Our target is an anti-sigma regulatory factor, a Ser/Thr protein kinase from Actinokineospora, or possibly one domain of it. The site combines a helix bearing E99, L102, R103, S106 and R107, a strand running from E110 to I116, and a loop from W87 to Q92.

Here is the target: MTTHQDLAVFSTTVPARAEQLAPLRGRIRGWLAGLRVPTAVRQDVVLAAHEAISDAIDQPRDDRDATVTLHWDRDVVVLTAVDHFTWTARAQHGEHPGERRLRVISRVAERVDLDIDADRGTLTAYFSVPRVIQSR

And here is our starting minibinder, 70 residues long: MSEGEELLLRFLELFEPVKVERPVEIRIKFPAPPEPASYTEEARNVSVEYTERKTEGGSIGELVIDLRRS

In silico complex, binder last:
């Protein structure tokens, strides 16, 4: 197949700090727009990335970084966010901090994988890109 | 009630009010105590399955949450 050369990839690591959110959203939005991802899908991906990074920001303060990766082929945009101490399905008491964010992401993604290993969670979200008939 | 069953019911409640425009699948994997267990519960627009399996590195728990268009 030659209509897609390689998977387009965006990856960035930023300090997990609130002032990084607006620049990150802008960079993600610009990258998706440059690839001509439909606006509705761009908004969904930006929202999900915001929620995933916000989870890393809400943790106790340390020298924590957040890594966001996006890649796109013809049918699916894939968001990956790697957080330290982000989620555990076995909350000791009370509400799990990431549960609300997971609900928000689930409203805009078609699939969400959360893989928690030791003290780290990796969230992967999948967004269907409708096959838009290219304008002639 | 086992911890896995409690977790399953918690996520059923968490996602029961969620309305989606398309089917959504959520999978959560985590380290779990060694408990051979499997549970499934359903509500109108959501089903939740929880399984545990033993590995050489310990037990892995997995929640699979399926949201249906409502």

Nothing here is measured in a lab; the structures and the effects of substitutions are all computed. The binder lays its first helix against the target's helix and loop, and pairs its first strand with the target's strand. Each round alters the best design so far, the parent sequence. Substitutions are always in the binder, and their partners are target residues.

We begin with E25->I/F30->Y/A32->R/Y50->F. E25 pairs its backbone with E110 and V112 and forms a salt bridge with R111, F30 rests on A89, and the other two have no steady partner. The prediction is that this binds far worse. It cannot be reliably placed on the target, so we have no new contacts to interpret.

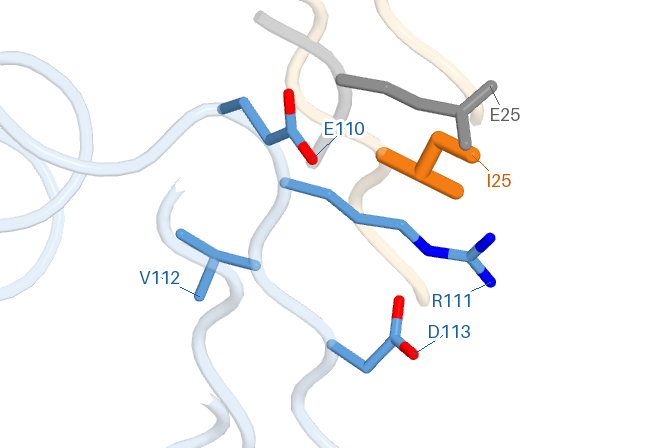
E25->I near target E110, R111, V112 and D113, overlaid on the earlier pose, with the old side chain gray, the new one orange and target residues blue. Here and below, any dashes link polar atoms that lie close in one sampled model; some don't hold up in repeat predictions, and the text doesn't count them.

Next comes E41->R/D66->R, on the binder's second and fourth strands, with no lasting target contact. Compared with the parent sequence, it is predicted to enhance affinity. Neither arginine engages the target, so contacts do not explain the gain. We carry both forward.

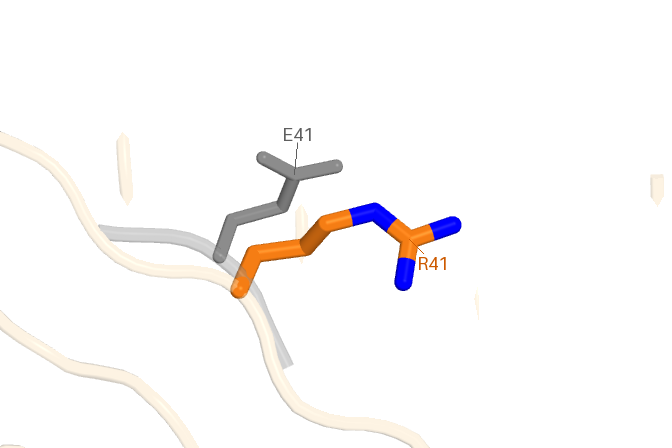
E41->R, with no target residue close enough to draw.

In E3->Y/E25->G, helical E3 starts with a salt bridge to R90, while E25 now shows only its backbone pairing. Predicted affinity is about unaltered, and we keep the parent sequence. Y3 hydrogen-bonds to the backbone of A89, and G25 still pairs with E110 and V112. Strand pairing uses main-chain atoms, which may be why glycine serves here.

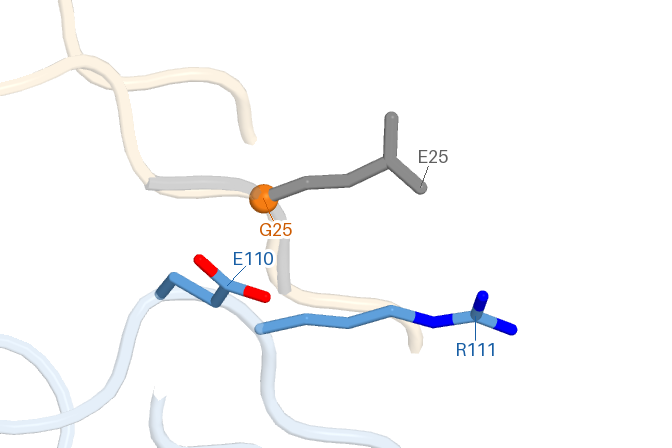
E25->G beside target E110 and R111.

Now take L8->V/F11->M/L14->A/E49->R. On the binder's helix, F11 lies against W87, and L14 against E95, E99 and R103; L8 and E49 have no regular partners. This set is expected to improve binding, and it becomes the parent sequence. M11 reaches both W87 and E99, A14 only grazes R103, and binder R10 gains hydrogen bonds to the backbone of T88 and R90. A slimmer helix face may settle better against the loop, though no single substitution can take the credit.

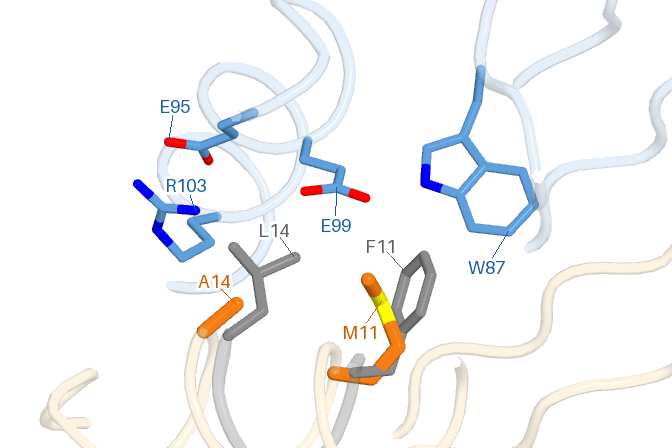
F11->M and L14->A among target W87, E95, E99 and R103.

Round five is L7->A/E25->L/F30->N/L67->F. L7 and F30 both cover W87 and A89, with F30 also reaching I116; E25 pairs with the target strand, and L67 brushes S106. The variant shows far poorer predicted binding and is dropped. A7, N30 and F67 hold no steady contacts, and the pose shifts, with L25 pairing to V112 and L114. Losing nonpolar cover around W87 plausibly lets the binder slide.

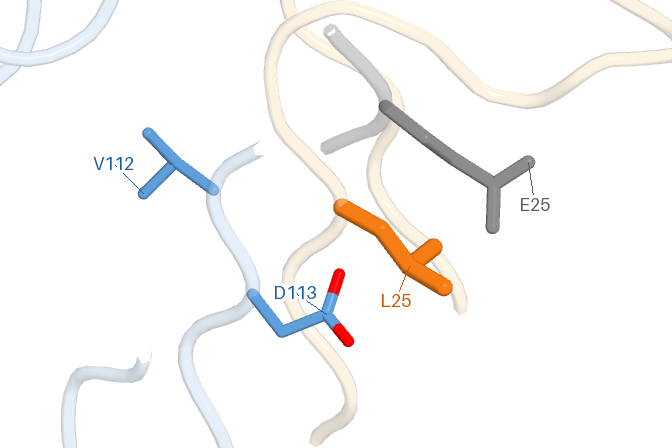
E25->L near target V112 and D113, with the old binder overlaid on the new pose.

Consider F15->G/E25->M/I26->V/F30->D. Helical F15 sits on L102 and R103, and I26 on L102, S106 and V112, while E25 and F30 hold the contacts we just saw. The model has this binding far worse, with no dependable pose, so we set it aside. It probably strips too much hydrophobic surface, and glycine may also loosen the helix.

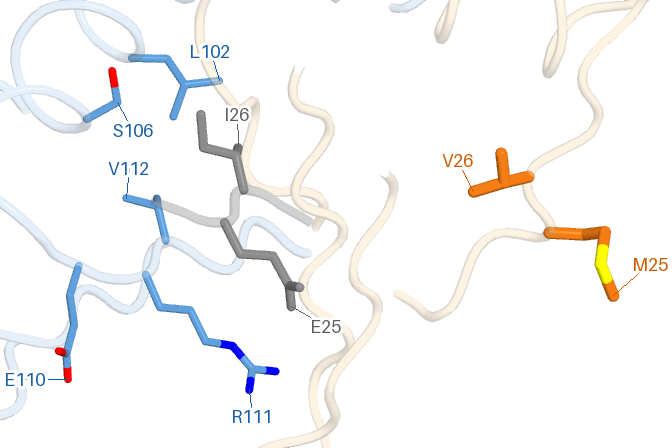
E25->M and I26->V overlaid on the earlier pose, near target L102, S106, E110, R111 and V112.

With V18->T/I28->K, we change a loop valine touching R103 and R107 and a strand isoleucine touching W87 and L114. Against the parent sequence, this is predicted to reduce affinity sharply, and we discard it. T18 keeps only R107, and K28 lies among W87, L102 and L114, where burying a charge is probably costly. Binder R10 also loses its bonds to the loop backbone.

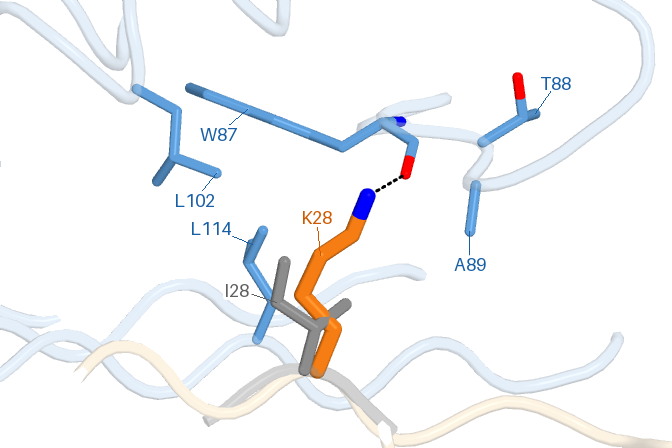
I28->K among target W87, T88, A89, L102 and L114.

Then we have L7->M/V20->N/I28->F/K29->I. L7 and I28 flank W87, V20 skims S106 and R107, and K29 pairs its backbone with L114 and I116. Predicted affinity is severely compromised, so the parent sequence stays. F28 adds L102 and I116 to its contacts, and I29 keeps the pairing and touches D115. But M7 and binder F30 lose W87, and binder R10 lets go of the loop backbone. The larger ring may crowd its neighbours out.

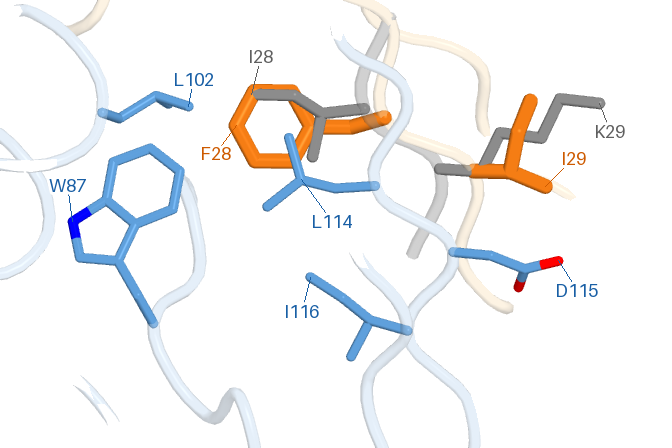
I28->F and K29->I against target W87, L102, L114, D115 and I116.

Round nine brings E3->D/I28->T/F30->Q/P31->E. E3 now has no steady partner, I28 and F30 share W87, and P31 lightly meets I116 and A118. We expect this to weaken binding greatly, and leave it behind. No reliable pose emerges, perhaps because polar side chains now face a hydrophobic patch.

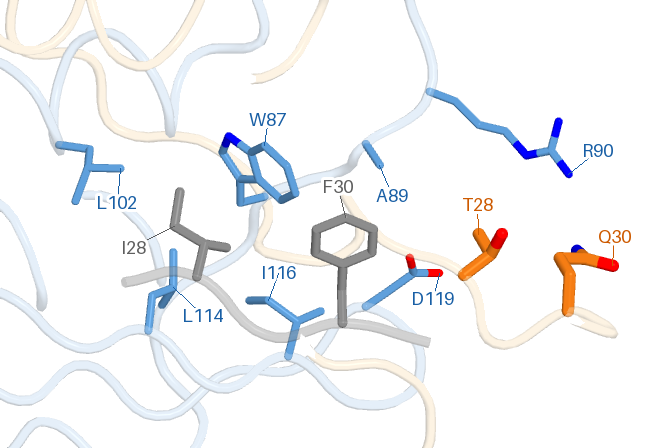
I28->T and F30->Q overlaid on the earlier pose, near target W87, A89, L102, L114 and I116.

Turn to R10->F/A14->Y/V24->Y/I28->E. R10 bonds to the backbone of T88 and R90 and forms a salt bridge with E99. A14 grazes R103, V24 leans on S106 and E110, and I28 on W87 and L114. This variant shows much poorer modelled binding and is not kept. Its placement is uncertain, but losing the arginine's bonds and putting an acid beside W87 are both plausible costs.

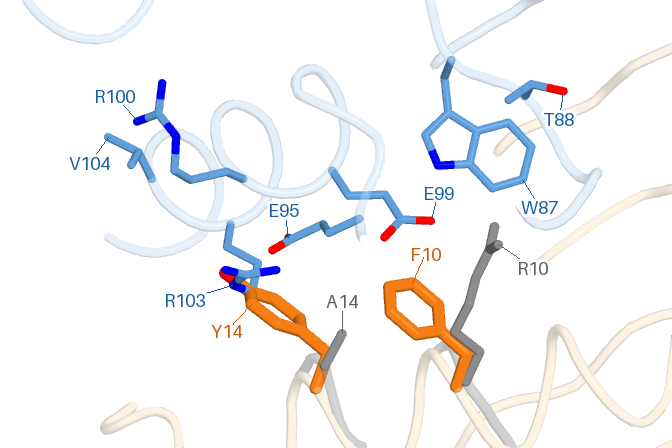
R10->F and A14->Y overlaid on the earlier pose, near target W87, T88, E95, E99 and R103.

In F15->Y/I26->W, both original residues touch L102, with F15 also on R103 and I26 on S106 and V112. The pair is predicted to bind far worse, and we pass over it. W26 keeps the same partners, but Y15 loses L102, and binder M11 loses W87 and E99. Added bulk may be wedging the binder's helix away.

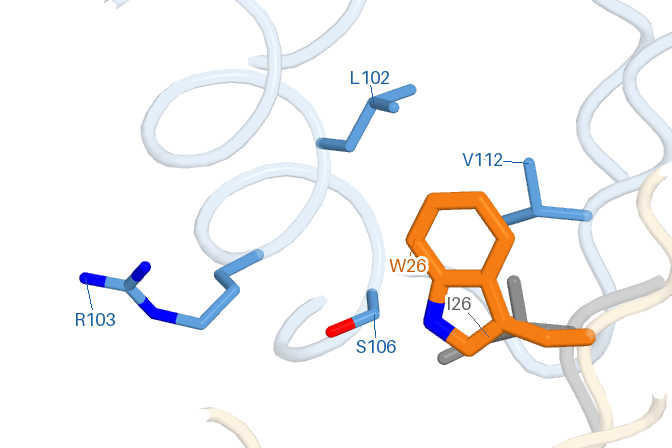
I26->W against target L102, R103, S106 and V112.

Next is R10->A/A14->D/R22->L/R27->N. R10 holds the loop and E99, while A14 and R22 only brush R103 and E110, respectively. R27 pairs with V112 and L114, close to the like-charged R111. Relative to the parent sequence, predicted affinity falls steeply, and we drop the variant. It has no trustworthy pose; any relief of repulsion may be outweighed by losing R10 and by asparagine's weak strand preference.

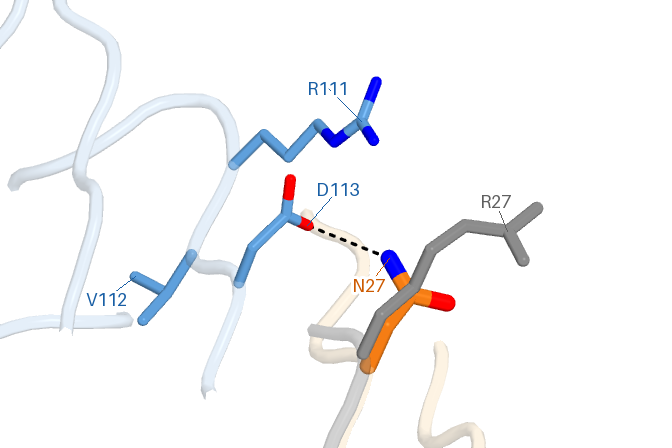
R27->N near target R111, V112 and D113.

Now L7->W/E25->D changes the leucine on W87 and A89 and the glutamate paired with E110 and V112. Predicted affinity is compromised, plainly though not drastically, and the parent sequence stands. D25 keeps the pairing, and W7 adds contact with R90 and a hydrogen bond to the A89 backbone. Yet binder R10 trades T88 and R90 for G94, and binder F30 loses W87, suggesting that the big ring displaces useful contacts.

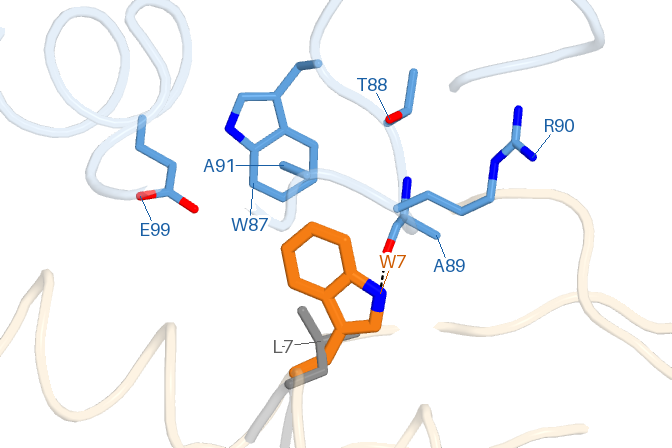
L7->W beside target W87, T88, A89, R90, A91 and E99.

In L7->V/R10->Y/V18->E/R27->K, L7 and R10 start against the target's loop, V18 on R103 and R107, and R27 along the strand. This is expected to weaken binding markedly, so it goes no further. K27 behaves like the arginine, but V7 loses W87 and E18 finds no steady partner. Y10 touches A91 and hydrogen-bonds to E99, probably a poor replacement for the salt bridge and backbone bonds.

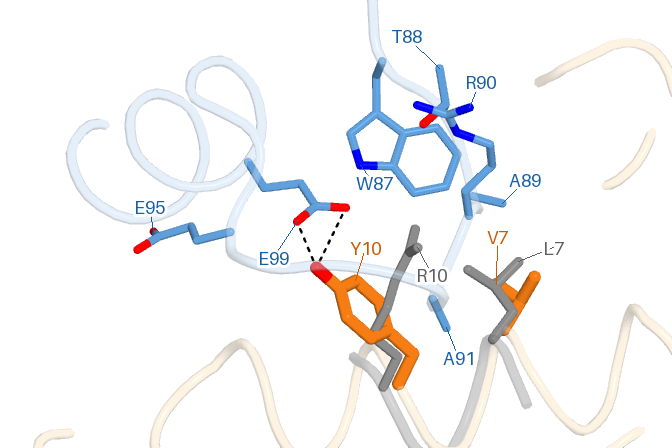
R10->Y and L7->V near target W87, T88, A89, R90, A91 and E99.

With G4->A/E6->A/A32->G/S38->T, none of the original residues has a lasting target contact. The variant shows essentially unchanged predicted binding, and we retain the parent sequence. The new residues stay out of contact too, which likely explains the tolerance.

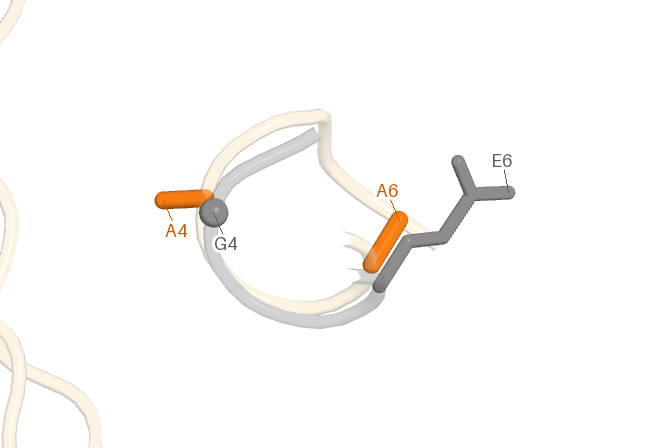
E6->A and G4->A, with no target residue close enough to draw.

Then comes V20->L/P31->R, where V20 skims S106 and R107, and P31 skims I116 and A118. The model has this binding worse, and we do not adopt it. L20 settles on R107, while R31 just reaches I116 and D117. These contacts offer no clear explanation.

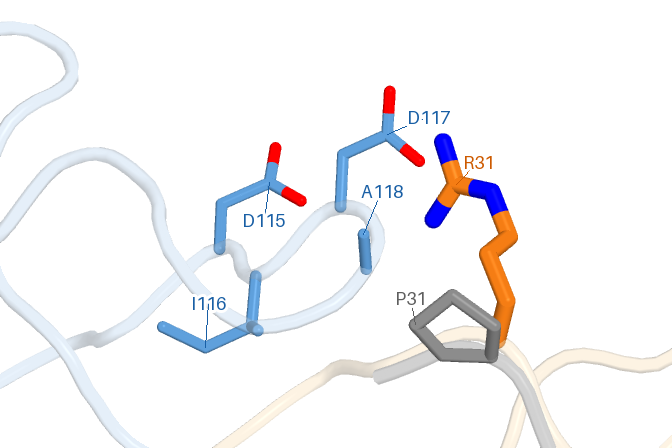
P31->R near target D115, I116, D117 and A118.

So our best design comes from round four and carries L8->V/F11->M/L14->A/E41->R/E49->R/D66->R. It is predicted to bind far better than the start, with a confidently modelled interface.

Here is its sequence: MSEGEELVLRMLEAFEPVKVERPVEIRIKFPAPPEPASYTREARNVSVRYTERKTEGGSIGELVIRLRRS

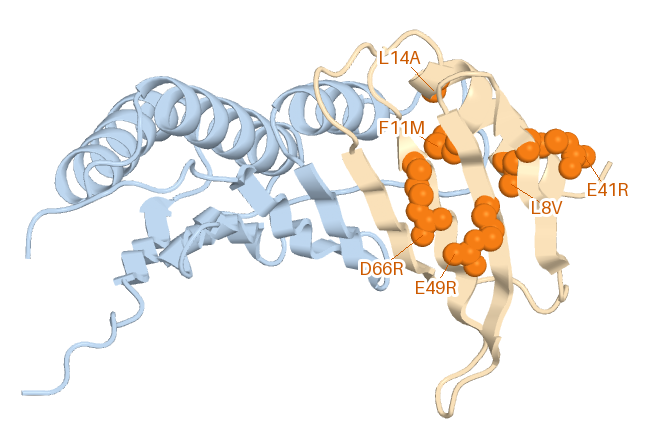
The final complex, with the target pale blue, the binder pale orange and side chains that differ from the start as orange spheres.

What does this target want? Since substitutions came in groups, we are reading patterns. The predictions favor a binder strand paired with target E110 to I116 through the backbone of positions 25, 27 and 29. They favor closely fitted nonpolar side chains: binder L7, M11, I28, F30 and L63 around target W87, and binder F15 and I26 on target L102, with binder V18 and V24 alongside. They also favor arginine at binder position 10, linking the target's loop backbone to E99, and a small residue at 14 in the company of M11.

By the same predictions, we should avoid polar or charged side chains at binder positions 28 and 30, larger rings at 7, 26 and 28, and shrinking L7 or F15. On this surface, extra contacts seem to help little when they displace those around the target's W87 and its loop.